Student: What surface does the binder cover? The target is an FAD-dependent oxidoreductase from Bordetella pertussis, possibly just one domain, and the binder is a 73-residue miniprotein.

Target: MTTGAAPRPLPAAFAGRSNVFELRNLADVQRLQPAFLAGRRLLVLGGGYIGLETAAVAAQAGLSVQVVERASRVLERVACPATAAAIRALHQRHGVLIHEGRTVAGTEGDEALTVNCQ

Starting binder: SFIEDLIKDLEEVMASKNKKEFAKKVLEKAQKEYKKNKKKNESDLILFRILITLLKNIVSGDDDSSVYLIFIN

Computed backbone of the complex, before any changes:
Amino acid sequence: MTTGAAPRPLPAAFAGRSNVFELRNLADVQRLQPAFLAGRRLLVLGGGYIGLETAAVAAQAGLSVQVVERASRVLERVACPATAAAIRALHQRHGVLIHEGRTVAGTEGDEALTVNCQ
Amino acid sequence: SFIEDLIKDLEEVMASKNKKEFAKKVLEKAQKEYKKNKKKNESDLILFRILITLLKNIVSGDDDSSVYLIFIN
């Protein structure tokens, strides 16, 4: 349940897809556990603390994980550059691919197509 | 279970008008439960980490709530 803040829009290319989850409420967390199946691929839109922790959890469960962050670096609003770089490096050492300065431009089948942000 | 209890507490935090203050109390409880249980039941701790991170964001007031997960294949 969203309180106090307007929901951010899901990119239109992903509307109505059953393979897409919004991590804003606790019911979504419960639905995520059976989705963490080893060998699946996960794309995380958002490089804040929640996105990065979810990426780490998924990587530990054996998923192939990519993170897409619109800002020039992960955690841009919440951590200093040195801290953000250390956290980025930690995730990369655990096999998470991190794409900064990127956004989703569309889909091709089930695949997301990303582009550089301006 | 302690995970179900935490989820229930978080639902109450999300419904509260004093989210930040209530979230601080729930976060303290959740961190104690995590520390107490991290050697007992590792399989349940994965969701606990995500839930604790959600609580930390509420306490700090940071709003990066537009996180979407897309599972492929």
């Amino acid at each position: 349940m969203t309180t106090g803040a307007a929901p951010r829009p899901l990119p239109a290319a992903f509307a109505g897809r059953s393979n897409v989850f919004e991590l804003r409420n606790l019911a979504d967390v419960q639905r995520l556990q059976p989705a963490f199946l080893a060998g699946r691929r996960l794309l995380v839109l958002g490089g804040g603390y929640i996105g990065l922790e979810t990426a780490a959890v998924a990587a530990q469960a054996g998923l192939s994980v990519q993170v897409v962050e619109r800002a020039s670096r992960v955690l841009e609003r919440v951590a200093c550059p040195a801290t953000a770089a250390a956290i980025r490096a930690l995730h990369q050492r655990h096999g998470v691919l991190i794409h900064e300065g990127r956004t989703v431009a569309g889909t091709e089948g089930d695949e997301a197509l990303t582009v550089n942000c301006q | 279970s302690f995970i179900e209890d935490l989820i229930k507490d978080l639902e109450e935090v999300m419904a509260s008008k004093n989210k930040k203050e209530f979230a601080k109390k729930v976060l303290e409880k959740a961190q104690k439960e995590y520390k107490k249980n991290k050697k007992k039941n590792e399989s349940d701790l994965i969701l606990f980490r995500i839930l604790i991170t959600l609580l930390k964001n509420i306490v700090s007031g940071d709003d990066d709530s537009s996180v979407y997960l897309i599972f492929i294949n």

Tutor: A largely hydrophobic one. The binder's third helix lies across target V29, F36, I50 and V57, while its terminal strand runs between target N19 to L23 and R41 to L45, hydrogen bonding to both backbones. Every structure and binding change here comes from computation, not experiment.

Student: Round one makes Y68->F and F71->Y. Binder Y68 hydrogen bonds to the target backbone at R8 and L10, and F71 sits in a pocket including target F21, F36 and L42. Is predicted binding better, or not?

Tutor: It's worse, with no reliable pose. One hydroxyl disappears and another arrives, but their effects can't be separated. The starting design remains the current lead.

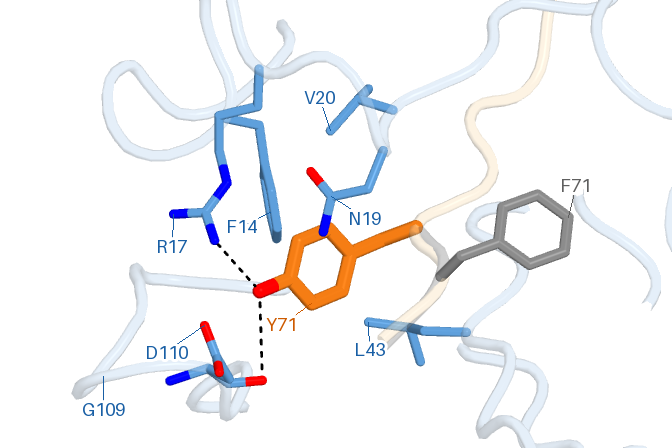
F71->Y near target N19, V20 and L43, with old side chains gray, new ones orange and target residues blue. Each close-up shows one of several predicted models, with close polar atoms joined by dashes; the text follows the consensus of the predictions, so the two can differ.

Student: Round two pairs Y68->F with R49->W. Binder R49 forms a salt bridge with target E53 and a hydrogen bond to Q60. How would you describe the impact?

Tutor: Negative, most likely, and the placement is uncertain. Both setbacks share Y68->F, but it never appears alone.

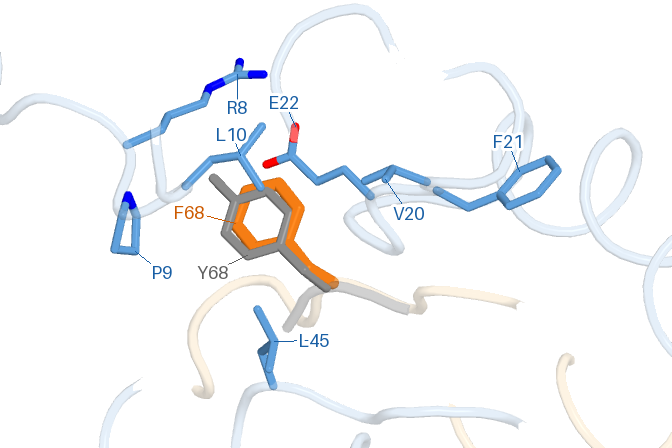
Y68->F near target R8, L10 and L45.

Student: Round three has I7->T, E11->V and R49->I. The old residues touch target Q30, graze L26 and pair with E53, respectively. Should this combination be avoided?

Tutor: Yes, predicted binding drops. Without a dependable structure, no single replacement can be blamed.

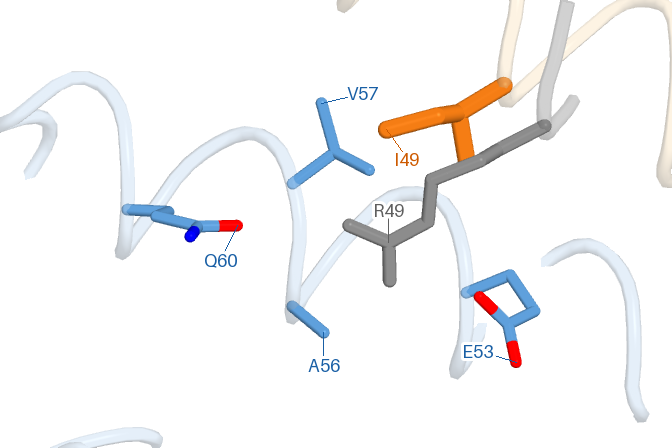
R49->I near target E53, V57 and Q60.

Student: Round four makes L54->F and I72->V, where L54 touches target I50, and I72 touches target R41 and L43. What is the expected affinity change?

Tutor: None to speak of. The ring adds contacts with target L23 through L26, while the shorter valine loses L43. Gain and loss may cancel, and neither replacement is kept.

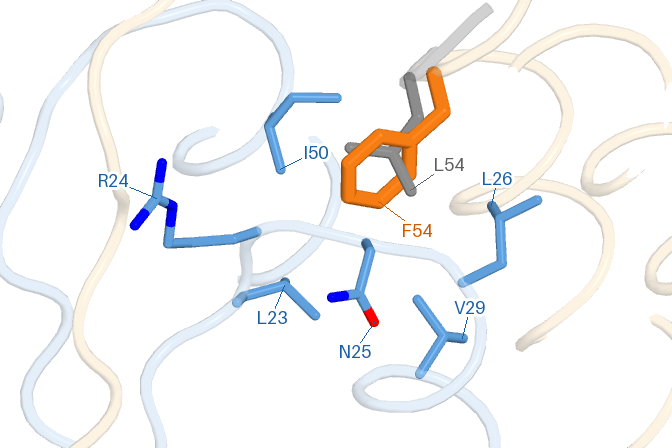
L54->F near target L23, L26 and I50.

Student: Round five tries L47->A and S66->H. L47 rests on target V29 and Q33, and S66 on target R8. Does this compromise binding?

Tutor: It's predicted to, and no clear pose emerges. Alanine offers less hydrophobic surface, though the histidine could equally be responsible.

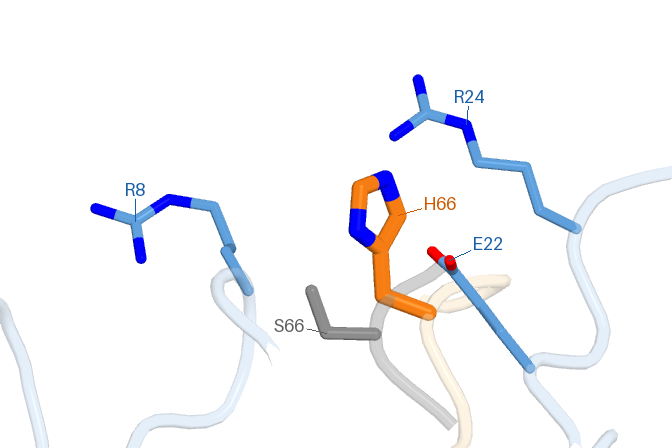
S66->H near target R8, E22 and R24.

Student: Round six changes that same leucine alone, L47->Y. Is binding better, or not?

Tutor: Worse, in the prediction. Tyrosine still touches target V29 and Q33, so the contacts don't explain it. Perhaps the bulky ring fits less comfortably.

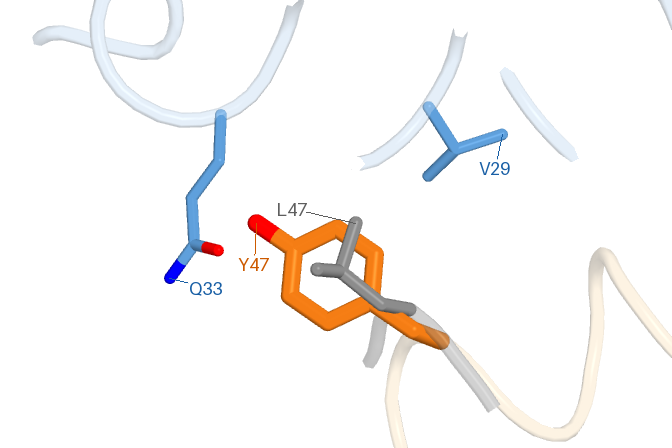
L47->Y beside target V29 and Q33.

Student: Round seven is I72->Q, just past the strand, against target R41 and L43. What's the impact?

Tutor: Positive, most likely. Glutamine keeps those contacts and adds hydrogen bonds with target R41 and E111. An amide probably suits this charged rim better than a hydrocarbon. This becomes the current lead.

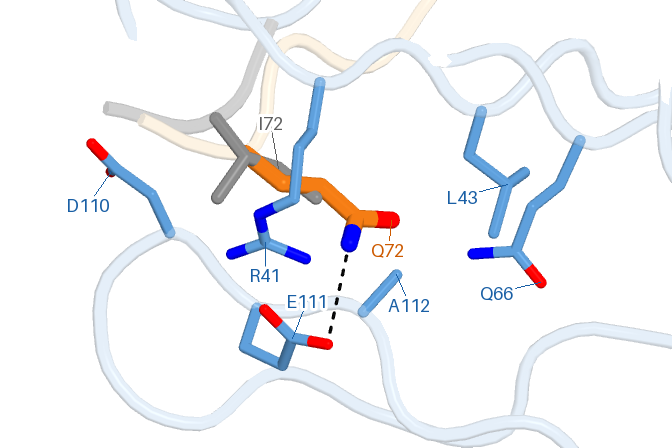
I72->Q near target R41, L43 and E111.

Student: Round eight is L69->I. The leucine nestles among target L23, L32, L42, V44 and T54. Should it be avoided?

Tutor: Yes, computed binding falls. Isoleucine reaches the same residues, although binder I50 loses target F36. Branching closer to the backbone may fit this pocket poorly.

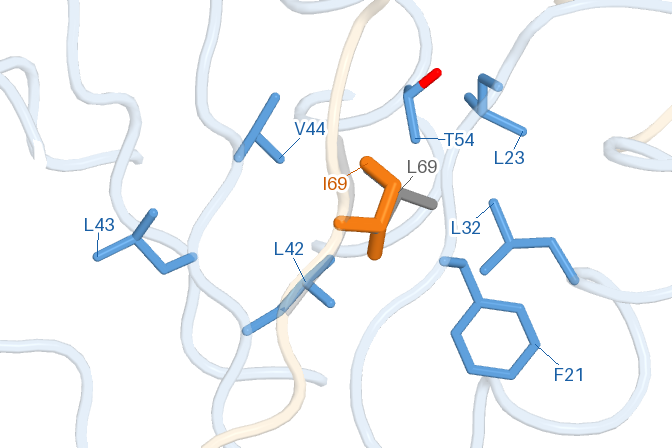
L69->I among target L32, L42, V44 and T54.

Student: Round nine is Y68->L. In the current lead, the tyrosine lies against target L10, E22 and L45. What affinity change is expected?

Tutor: Essentially none. Leucine keeps those neighbours and the backbone bond to L45, so the aromatic ring seems dispensable. The current lead stays.

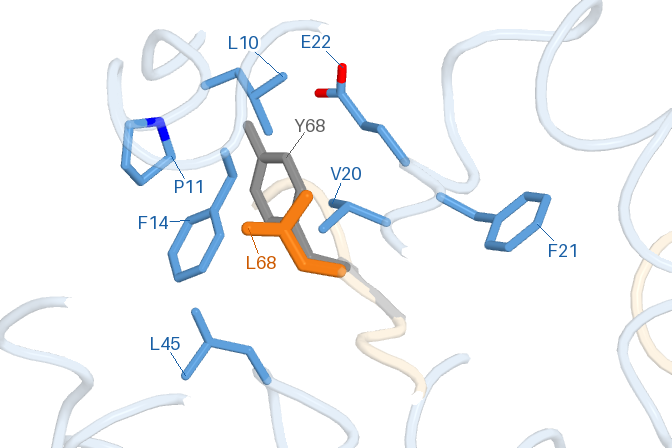
Y68->L near target L10, E22 and L45.

Student: Round ten combines E11->D, S43->A and F71->L. E11 touches target L26, S43 brushes target Q33, and F71 fills its hydrophobic pocket. Is binding compromised?

Tutor: Severely, according to the prediction, with no trustworthy pose. Leucine might underfill the pocket, but two other replacements cloud that inference.

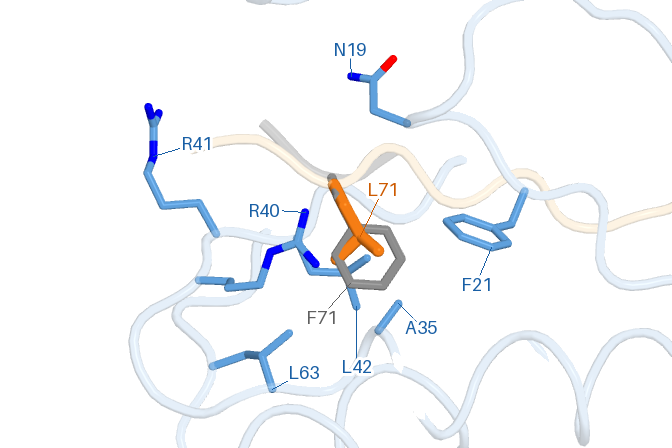
F71->L near target F21, A35 and L42.

Student: Round eleven brings R49->D, T53->I and S65->H. R49 bonds to target E53 and Q60, T53 touches target I50 and E53, and S65 has no steady partner. Better, or not?

Tutor: Better, as modelled, and all three carry forward. Binder I53 lies on target L23, E53, T54 and V57, D49 retains only V57, and H65 finds no lasting contact. Added hydrophobic packing plausibly outweighs the lost salt bridge, though nothing isolates it.

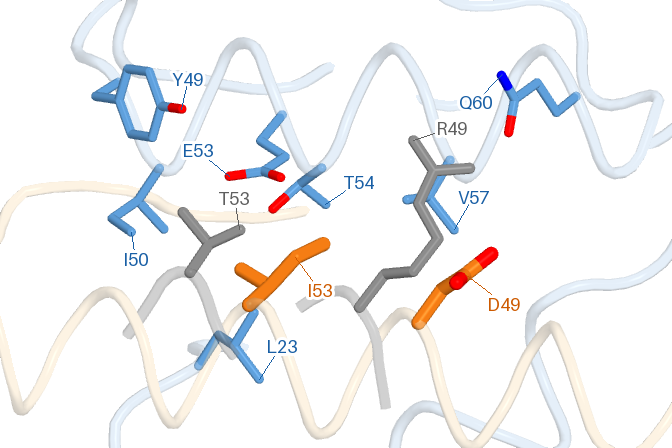
T53->I and R49->D near target L23, E53, T54 and V57.

Student: Round twelve makes L54->E, D63->F and Y68->W. L54 now touches target R24, N25 and V29, D63 has no regular partner, and Y68 still lies on target L45. How would you describe the impact?

Tutor: Strongly negative, most likely, and the pose is unresolved. Burying a charge near target V29 could be costly, as could accommodating tryptophan. The current lead stands.

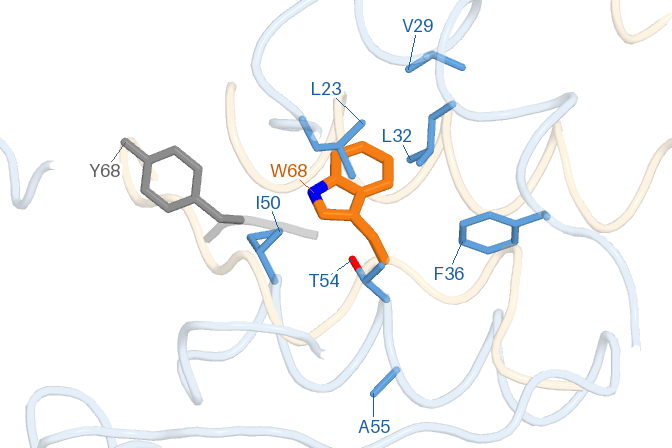
Y68->W, with the variant overlaid on the earlier design's pose, near target L23, L32 and T54.

Student: Round thirteen tries I50->L and Y68->N. Binder I50 contacts target V29, Q33 and F36, and Y68 contacts target L10, E22 and L45. Should these be avoided?

Tutor: Not necessarily; they're predicted to be neutral, though they aren't kept. Leucine preserves the contacts at 50. Asparagine loses E22 but holds the backbone bond to L45, which may matter more than the side chain.

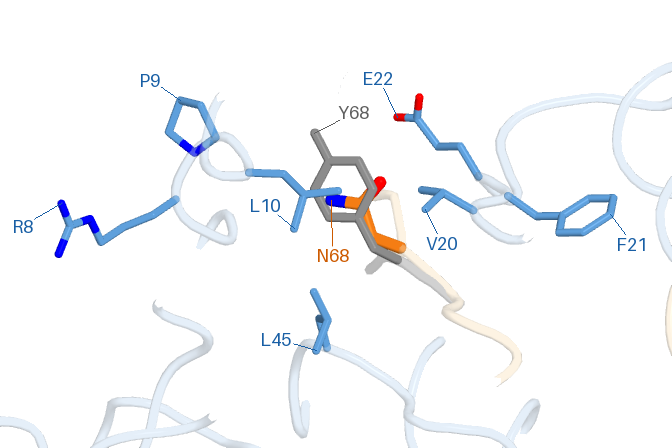
Y68->N near target L10, E22 and L45.

Student: Round fourteen pairs D49->K with Y68->L. D49 touches only target V57, and Y68 is as before. What is the expected affinity change?

Tutor: An increase, making this the current lead. K49 restores a hydrogen bond to target Q60 and removes a negative charge near target E53. L68 packs against target F14, V20 and L45. Its earlier neutrality points toward the lysine, but that was in a different background.

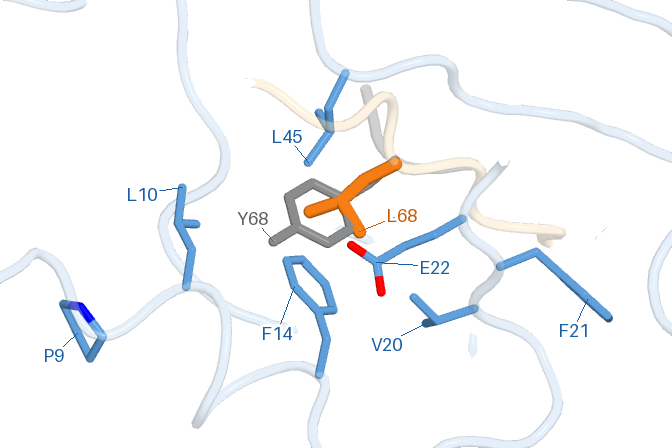
Y68->L near target F14, V20 and L45.

Student: Round fifteen makes F71->K and Q72->N. F71 occupies the pocket by target F21 and F36, and Q72 touches target R41 and E111. Does this compromise binding?

Tutor: No, it's predicted to match the current lead, which stays. The pose shifts: K71 takes over the backbone bond to target R41 and forms a salt bridge with E111, while N72 bonds to target R40. Repulsion from R41 may offset some gain.

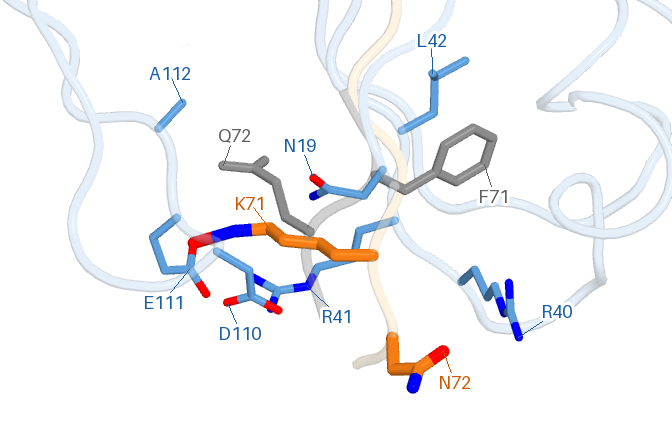
F71->K and Q72->N near target R40, R41 and E111.

Student: Round sixteen has S66->L and F71->N. S66 hydrogen bonds to target E22 and touches R24, and F71 is in its usual pocket. Is binding better, or not?

Tutor: Better, in the prediction, and both are kept. The strand slides by one residue. Binder I70 inherits the pocket F71 held, and L68 takes over from L69. L66 packs on target L23, I50 and T54, while N71 hydrogen bonds to target N19, R41 and D110. Losing phenylalanine is probably tolerable because a neighbour fills its place, though neither replacement earns the credit alone.

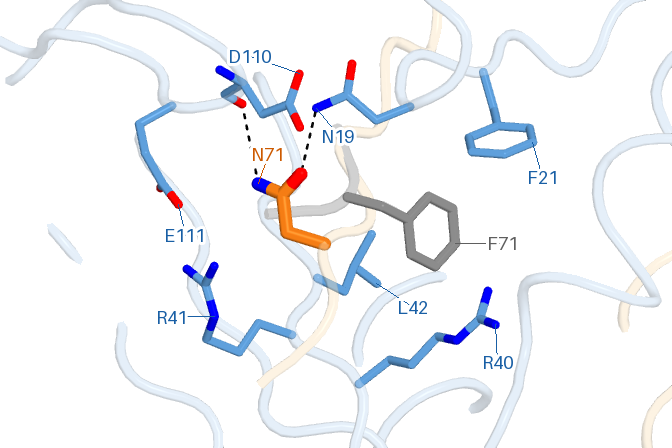
F71->N near target N19, R41 and D110.

Student: Which design is best overall?

Tutor: That one, predicted to bind far better than the start, with a confidently modelled interface. It carries R49->K, T53->I, S65->H, S66->L, Y68->L, F71->N and I72->Q.

Final binder: SFIEDLIKDLEEVMASKNKKEFAKKVLEKAQKEYKKNKKKNESDLILFKILIILLKNIVSGDDDHLVLLINQN

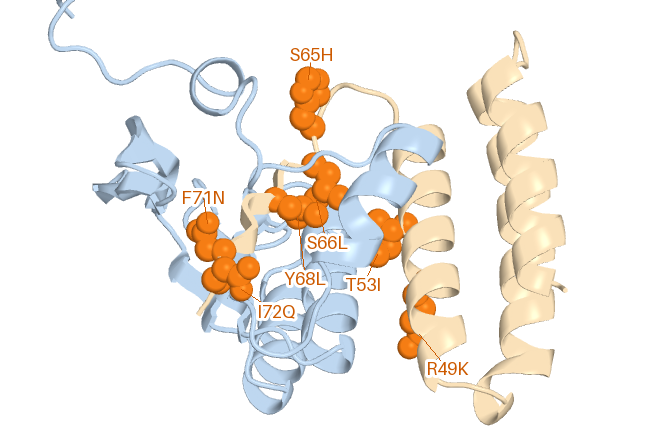
The whole final complex, target pale blue and binder pale orange, with side chains that differ from the start as orange spheres.

Student: So what does this target want from a binder?

Tutor: The predictions favor a strand bonded to the target backbone on both sides, with hydrophobic side chains in its pockets. In the final alignment, binder L68 sits by target L32 and V44, I70 by F21 and F36, and L69 by F14 and V20. L66 adds packing just before the strand, while polar amides at 71 and 72 suit the rim around target R41.

On the helix, they favor leucine at 47 and hydrophobic residues at 50, 53 and 54, covering target L23, V29, F36 and V57, with lysine at 49 reaching target Q60.

They disfavor tyrosine at 47 and, in the original strand alignment, isoleucine at 69. Glutamate at 54, phenylalanine or tryptophan at 68, and leucine or tyrosine at 71 also warrant caution, though each fared badly only alongside other replacements.